The target is the thiol:disulfide interchange protein.

Target sequence: MLKSAIKRFSQLLVLMMVSTLALAAESYQEGTHYIRLSKPVPVSVPGKIEVAELFWYGCPHCFEFEPYVESWSKNLPDDVNFERVPATFSKLWQTHAGAFYAAAALGIGDKLHGDFFNRIHRNNEKLADVDSLAKFFANYGVTEDEAKKALKSFGVKSRVQQAGARIRGYQALGVPGLVINGKYRIDTGMAGSWTNMLKIAEYLVEQERNAVK

Starting nanobody, numbered sequentially along the chain: QVQLVESGGGLVQPGGSLRLSCAASGFSFSGGFIEYMGWFRQAPGQGLEAVAAIEIMGGKTYYADSVKGRFTISRDNSKNTLYLQMNSLRAEDTAVYYCAAKGYDFDEPGSVLYYWGQGTLVTVSS

Predicted complex (target, then binder):
Amino acid sequence: MLKSAIKRFSQLLVLMMVSTLALAAESYQEGTHYIRLSKPVPVSVPGKIEVAELFWYGCPHCFEFEPYVESWSKNLPDDVNFERVPATFSKLWQTHAGAFYAAAALGIGDKLHGDFFNRIHRNNEKLADVDSLAKFFANYGVTEDEAKKALKSFGVKSRVQQAGARIRGYQALGVPGLVINGKYRIDTGMAGSWTNMLKIAEYLVEQERNAVK
Amino acid sequence: QVQLVESGGGLVQPGGSLRLSCAASGFSFSGGFIEYMGWFRQAPGQGLEAVAAIEIMGGKTYYADSVKGRFTISRDNSKNTLYLQMNSLRAEDTAVYYCAAKGYDFDEPGSVLYYWGQGTLVTVSS
């Protein structure tokens, strides 16, 4: 009985030590888990801590990450501004970035964001031209004509150009990525898992919050 | 302009060791562009054989049965380099070894491309 109780107590201590080691592992290192940008990029909303997600609808890893980051972003505290930034590395990526901003301008972006990924990755659709995008948007309470006008608008083109400037300022090497307060970039190969992408982001947000205090 | 360049091949006696390197440029291992990297080999008169692979995120590794316990795949993200440590080499390990990467197709959404190095010759002979 005493040897069995000592064994069970030791197993509980190992479990508690693993739990405390996991909490201690929430301490992440620059150069290992994230990088510091050489020049900070200004945040969009002064006074809030910014988390920017770098993505492309055509990206398989972005598709895998989407359910993780979507769920996570809905529970962020009020002092955090979460913003999606579409990458613009080619004309195709710029077309999809335009679709992201056009959907936002039409008030349908949140509704179709996940389905955009599904159509590409599960249904093999390209969604690479105005006509196919307009037909897609029309499933969300706008007409194809309204969708085409938004997709071709100067405002959307301007936002795509601004996204390009942000991606360059972040020195982004690929997608998906997370950028905290325009200062730190979390890359997938450094994070090691989707869950770690988010844990590192939470760590950096907390570091930025405490630096203000 | 993804490029993979292998090095570290050469002549080695049976039972010996070699370390192959694959220097990558045009992308970063940390950037999420590449899903998997690996080593393939082609012995004289034979087809292409997968030797080892590593998932870039998460670091999970895979080995052909013929090399398990003797070969170790690894990477160094800071050097953007993939490695293959080859121990207990045998004559049948003689081959041209190729580094390969599976990554995004920038021009076809939802699709992947395979990128290949030029190869490095490993000869295991007394």
């Amino acid at each position: 009985m005493l040897k069995s109780a000592i064994k069970r107590f030791s197993q509980l201590l190992v479990l508690m030590m693993v739990s405390t080691l996991a909490l201690a592992a929430e301490s992440y290192q620059e150069g290992t888990h994230y990088i510091r940008l050489s020049k900070p990029v200004p945040v969009s909303v002064p006074g809030k801590i910014e988390v920017a997600e770098l993505f492309w609808y055509g990206c398989p890893h972005c598709f895998e990450f989407e359910p993780y980051v979507e769920s996570w972003s809905k529970n962020l505290p009020d002092d955090v501004n979460f913003e999606r930034v579409p990458a613009t590395f080619s004309k195709l990526w710029q077309t999809h970035a335009g679709a992201f901003y056009a959907a936002a301008a039409l008030g349908i972006g949140d509704k179709l964001h996940g389905d955009f990924f599904n159509r590409i990755h599960r249904n093999n659709e390209k969604l690479a031209d105005v006509d196919s995008l307009a037909k897609f948007f029309a499933n969300y309470g706008v007409t194809e004509d309204e969708a085409k006008k938004a997709l071709k608008s100067f405002g959307v083109k301007s936002r795509v150009q601004q996204a390009g400037a942000r991606i360059r300022g972040y020195q982004a090497l690929g997608v998906p990525g997370l950028v905290i307060n325009g200062k730190y970039r979390i890359d997938t190969g450094m994070a090691g898992s989707w869950t770690n992408m988010l844990k590192i982001a939470e760590y950096l947000v907390e570091q930025e919050r405490n630096a203000v205090k | 302009q993804v490029q993979l360049v292998e090095s570290g091949g050469g002549l080695v006696q049976p039972g010996g060791s070699l370390r192959l390197s694959c220097a990558a440029s045009g992308f970063s291992f940390s950037g999420g562009f590449i899903e998997y990297m690996g080593w393939f080999r082609q012995a004289p008169g034979q087809g292409l054989e997968a030797v080892a692979a590593i998932e870039i995120m998460g670091g999970k590794t895979y080995y052909a049965d013929s090399v398990k316990g003797r070969f170790t795949i690894s990477r160094d993200n800071s050097k953007n380099t993939l490695y293959l440590q080859m121990n207990s080499l045998r004559a049948e390990d003689t081959a041209v070894y190729y580094c390969a990467a599976k990554g995004y197709d920038f021009d076809e959404p939802g699709s992947v491309l395979y990128y290949w190095g030029q190869g490095t010759l490993v000869t295991v002979s007394s």

All structures and outcomes here are computed predictions; none comes from a measurement.

## Step 1

Q: What happens with F to T at position 29, G to T at 31 and P to W at 109?

A: The modelled interaction gets much weaker, leaving the starting design as the incumbent. There, CDR3's P109 nestles among target W56, L92, H96, I120 and K126, while in CDR1, G31 hydrogen-bonds to the target's V175 backbone and F29 grazes target G189. The variant cannot be placed reliably. Tryptophan may overfill the proline's pocket, but that edit is not isolated.

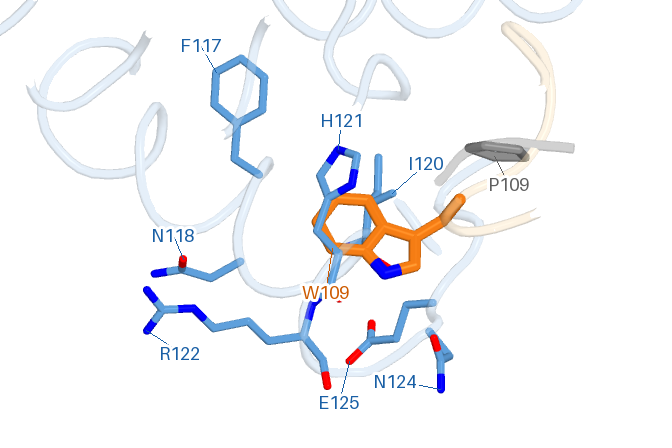
P to W at 109, overlaid on the earlier pose, with the old side chain gray, the new one orange and target residues, including I120 and H121, blue. Each close-up shows one of several predicted models, with close polar atoms joined by dashes; the description keeps to bonds found in a majority of the models.

## Step 2

Q: What about E to S at position 35, E to Y at 108 and P to V at 109?

A: Together they greatly weaken the modelled interaction, and no dependable pose emerges. In the incumbent, E35 rests against target H61 and E108 forms a salt bridge with target K126. Losing that charge pair or proline's rigid ring could contribute.

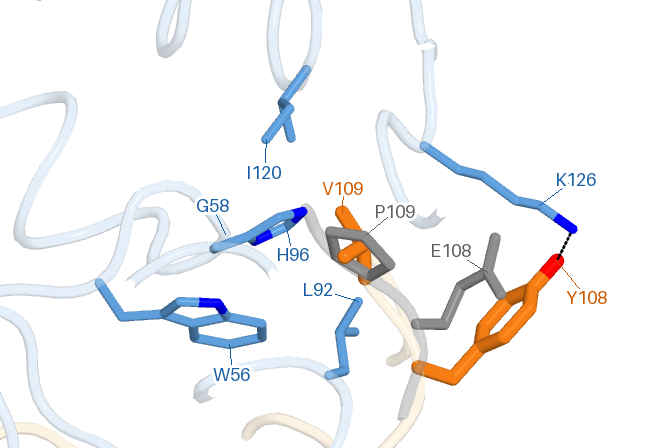
P to V at 109 and E to Y at 108, with target W56, L92 and K126.

## Step 3

Q: How does S to N at position 30, in CDR1, fare?

A: The modelled interaction gets much stronger, and this variant becomes the incumbent. N30 keeps serine's backbone hydrogen bonds to target T188 and G189, adds another to T188 and settles against G189. A closer fit here probably explains the gain.

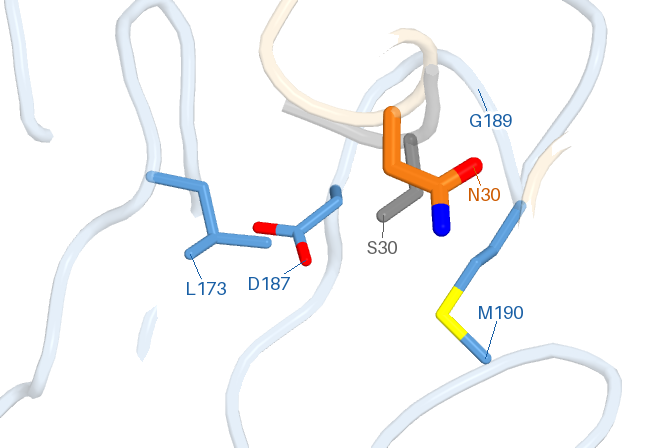
S to N at 30, with target D187, G189 and M190.

## Step 4

Q: What follows from G to L at position 58 and F to K at 106?

A: The result is a far weaker modelled interaction, with an uncertain placement. The binder's G58, in CDR2, only brushes target G192, whereas F106 lies against target W93 and makes a backbone hydrogen bond with it. Charged lysine may be a poor partner for that aromatic surface, though leucine could also strain CDR2.

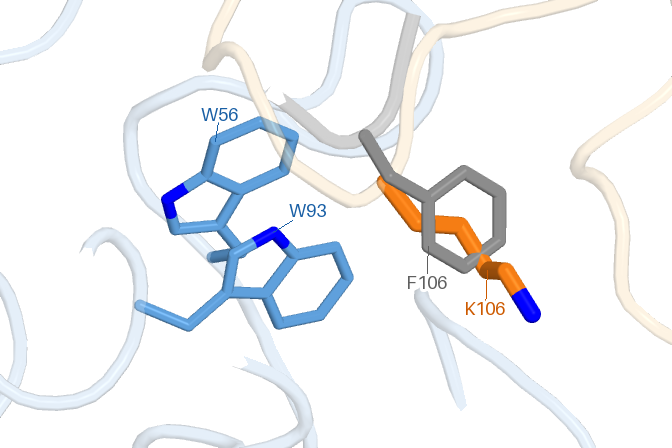
F to K at 106, overlaid on the earlier pose, with target W56 and W93.

## Step 5

Q: What does G to D at position 31 do?

A: It makes the modelled interaction much weaker. The backbone hydrogen bond to target V175 disappears, leaving D31 skimming target L173, G174 and V175. Neighbouring N30 loses its extra bond to target T188, and new contacts elsewhere do not compensate. Aspartate's size or charge probably disturbs the loop's fit.

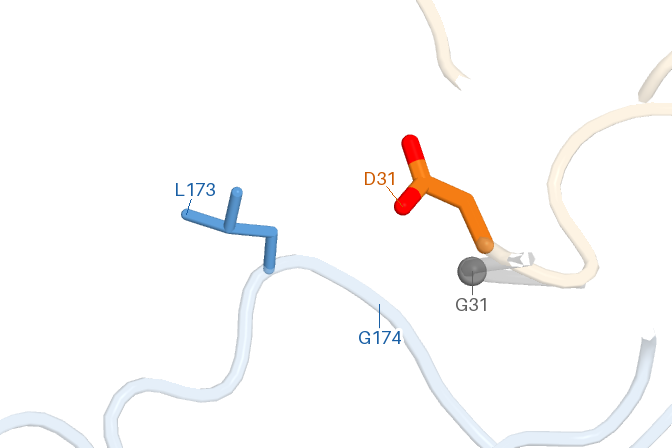
G to D at 31, with target L173 and G174.

## Step 6

Q: What about M to F at position 57, Y to F at 104 and P to S at 109?

A: The modelled interaction weakens sharply, and the pose becomes unreliable. In the incumbent, CDR2's M57 lies against target T188, G192, S193 and W194, and CDR3's Y104 hydrogen-bonds to target H61. F104 lacks tyrosine's hydroxyl and S109 offers its pocket less nonpolar surface, but the effects cannot be separated.

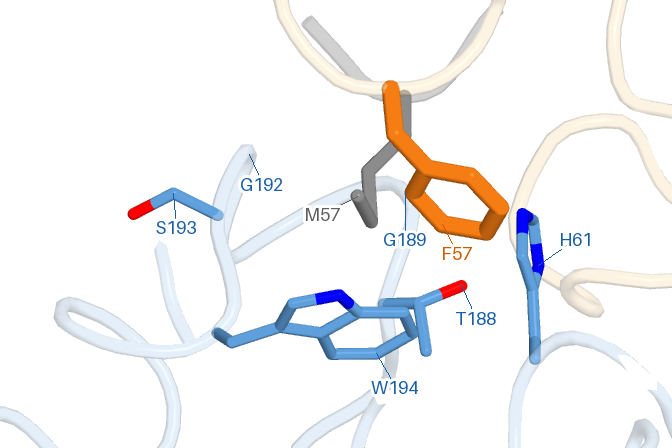
M to F at 57, overlaid on the earlier pose, with target T188 and W194.

## Step 7

Q: How do N to S at position 30, I to V at 34 and I to G at 56 fare?

A: The modelled interaction gets stronger, and all three edits carry forward. The pose shifts: S30 hydrogen-bonds to target D187 and meets M190, while Y104 gains contact with target W56, W93 and V175. Binder F33 gives up its packing against target W93 and G174. V34 and G56 make only glancing contact, so these smaller residues may act indirectly, allowing a pose that suits serine.

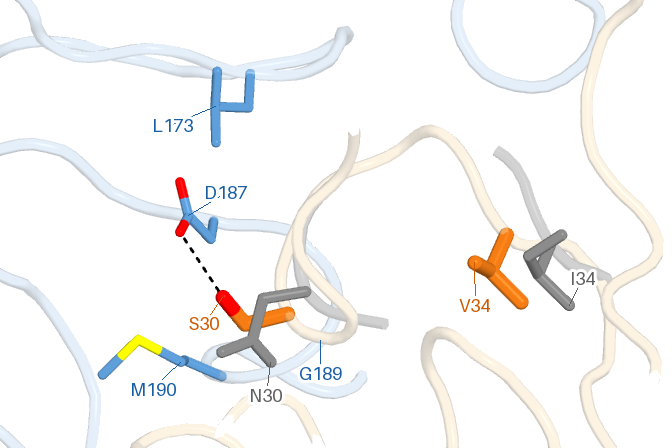
N to S at 30 and I to V at 34, with target D187 and M190.

## Step 8

Q: What happens with S to Y at position 30, Y to F at 104 and P to Y at 109?

A: A much weaker modelled interaction results, without a trustworthy pose. The incumbent's Y104 hydrogen-bonds to the target's V175 backbone, which a phenylalanine side chain cannot do. Large rings at 30 and 109 may also crowd their sites.

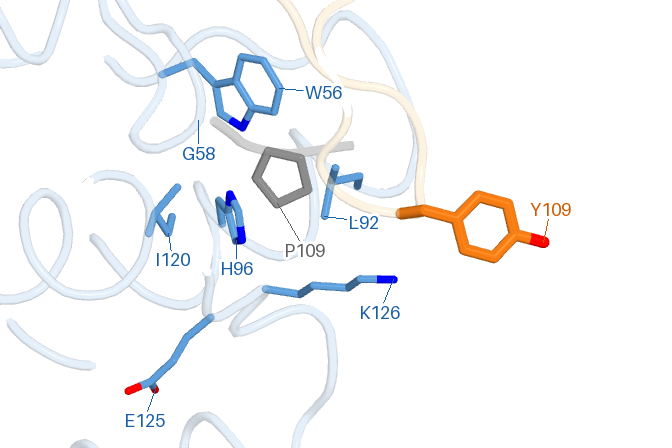
P to Y at 109, overlaid on the earlier pose, with target W56, H96 and I120.

## Step 9

Q: And G to S at position 31 with V to S at 112?

A: The pair strengthens the modelled interaction and joins the incumbent. S31 keeps the backbone hydrogen bond that glycine makes to target T188 in this pose and adds contact with target G174. CDR3's position 112 only grazes target P60 before and after. The contacts point toward S31, although neither edit is tested alone.

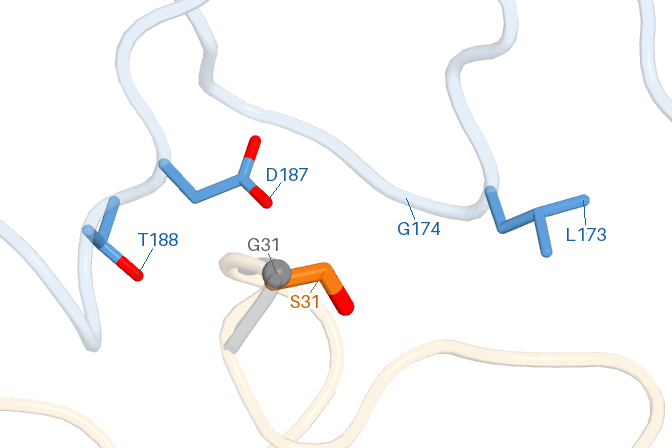
G to S at 31, with target G174 and T188.

## Step 10

Q: What do S to W at position 30 and E to A at 35 do?

A: They leave the modelled interaction far weaker and the binder's placement unclear. E35 now scarcely reaches target P60 and H61, while S30 fits against target D187 and M190. Swapping its small, hydrogen-bonding side chain for a bulky ring seems the likelier cause.

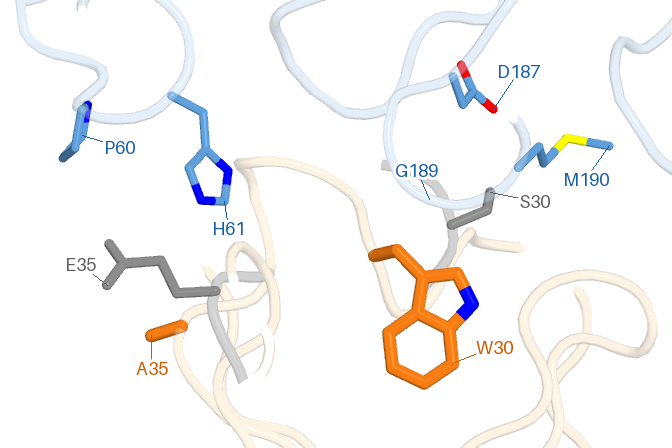
S to W at 30 and E to A at 35, with target H61, D187 and M190.

## Step 11

Q: What about S to V at position 31, G to E at 32 and F to W at 106?

A: The modelled interaction gets much weaker, with no reliable pose to inspect. The incumbent's G32 backbone hydrogen-bonds to target H61 and T188, and F106 lies against target F89 and W93. All three edits add bulk at close contacts, so crowding is plausible.

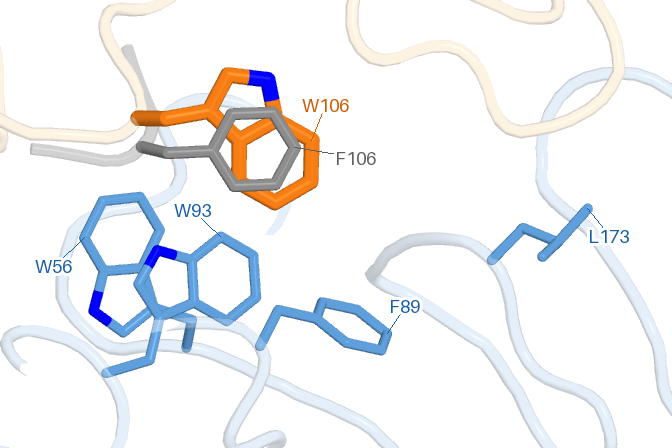
F to W at 106, with target F89 and W93.

## Step 12

Q: How does M to F at position 57 fare alone?

A: The modelled interaction gets weaker. Phenylalanine meets the same target residues as methionine, T188, G192, S193 and W194, so the contacts do not explain the loss. A flexible chain may follow this surface better than a rigid ring.

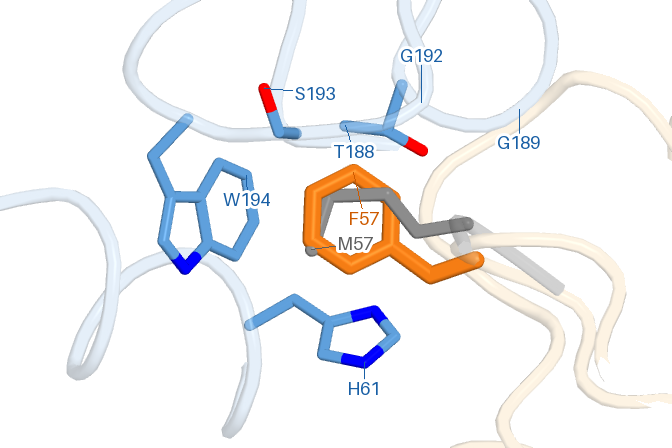
M to F at 57, with target T188, G192, S193 and W194.

## Step 13

Q: What follows from S to D at position 30, Y to R at 104 and E to R at 108?

A: These edits weaken the modelled interaction greatly, leaving the pose in doubt. In the incumbent's arrangement, D30 would face target D187 and R108 would face target K126, both like-charge pairings. R104 would put a charge among target W56, C59, P60, W93 and V175. Any of these could be costly.

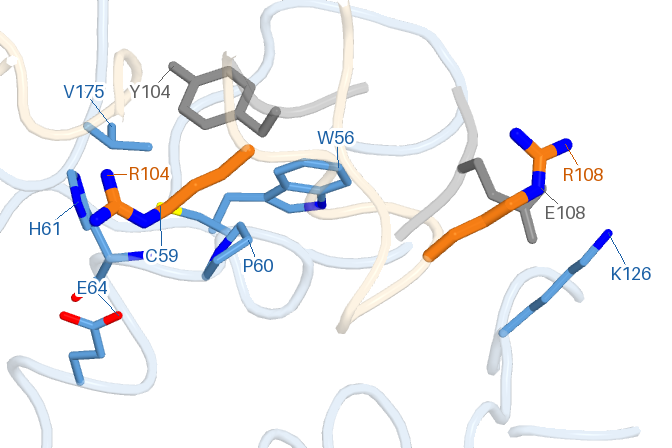
Y to R at 104 and E to R at 108, overlaid on the earlier pose, with target W56, K126 and V175.

## Step 14

Q: What happens with S to R at position 28 and F to W at 33?

A: The modelled interaction becomes much weaker. Position 28 still just brushes target L173, but W33 loses phenylalanine's backbone hydrogen bond to target V175. S30 also lets go of target D187, and S31 of target G174, suggesting that the larger side chains unseat CDR1.

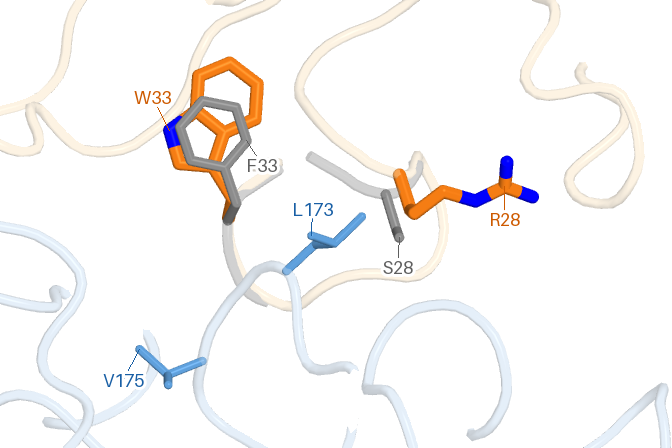
F to W at 33 and S to R at 28, with target L173 and V175.

## Step 15

Q: And F to E at position 27 with S to K at 28?

A: This pair gives a far weaker modelled interaction. Both positions lose their faint contact with target L173. S30 trades its bonds to target D187 and G189 for one to L173, and F33 comes against target F89 and W93. These peripheral positions may help shape CDR1.

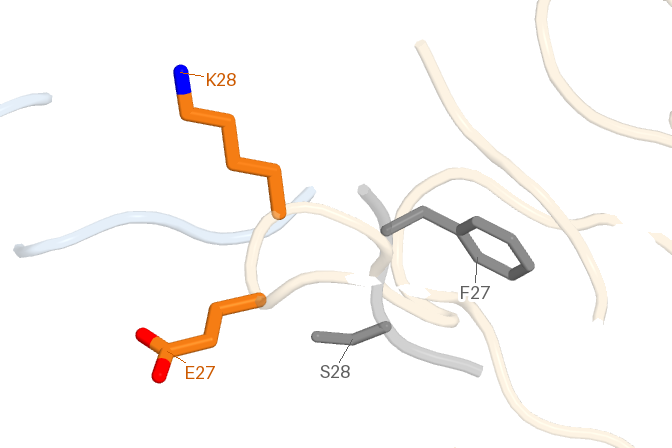
S to K at 28 and F to E at 27, with the old binder overlaid on the new pose and no target residue near enough to draw.

## Step 16

Q: What does G to L at position 32 do?

A: It weakens the modelled interaction markedly. L32 keeps the backbone hydrogen bonds to target H61 and T188 and adds packing against both. Elsewhere, binder G58 gains a bond to target G192, while F106 loses one to target S90. These contacts hardly explain so large a loss; the loop may need glycine's backbone freedom.

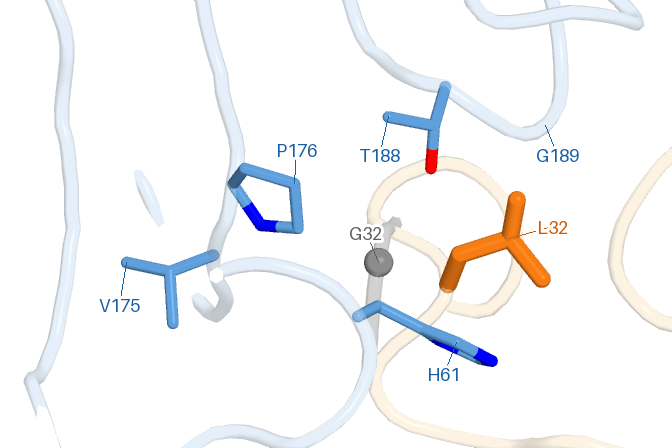
G to L at 32, with target H61, V175 and T188.

## The resulting design

The best design comes from step 9, and its modelled interaction is much stronger than the start's. It carries G to S at position 31, I to V at 34, I to G at 56 and V to S at 112, with position 30 back at serine.

Final sequence: QVQLVESGGGLVQPGGSLRLSCAASGFSFSSGFVEYMGWFRQAPGQGLEAVAAIEGMGGKTYYADSVKGRFTISRDNSKNTLYLQMNSLRAEDTAVYYCAAKGYDFDEPGSSLYYWGQGTLVTVSS

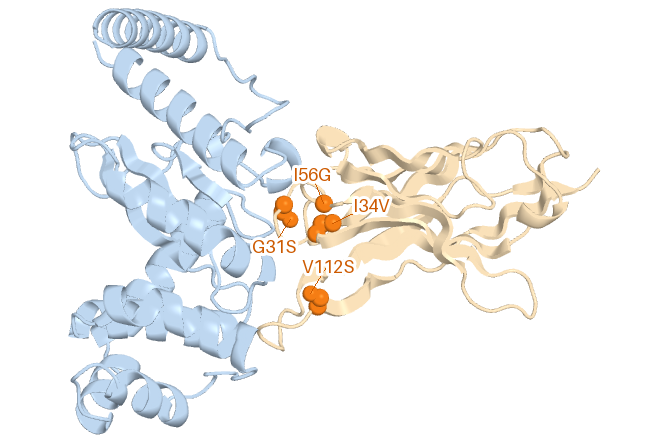
The whole final complex, with the target pale blue, the binder pale orange and side chains that differ from the start as orange spheres.

## What this target wants

The predictions favor a compact CDR1 whose backbone can hydrogen-bond to target H61, V175, T188 and G189. That means serine or asparagine at 30, depending on the pose, serine or glycine at 31, glycine at 32 and probably phenylalanine at 33. In CDR2, they prefer methionine to phenylalanine at 57, beside target W194.

In CDR3, the favored designs keep Y104 for packing and its bond to target V175, F106 against target F89 and W93, acidic E108 opposite target K126, and P109 in its largely nonpolar pocket. These four are edited only in combinations, so their individual importance is inferred.

The predictions disfavor aspartate at 31 and leucine at 32. Less directly, they argue against large rings at 30 or 109, charged residues at 27 and 28, and like charges facing target D187 or K126.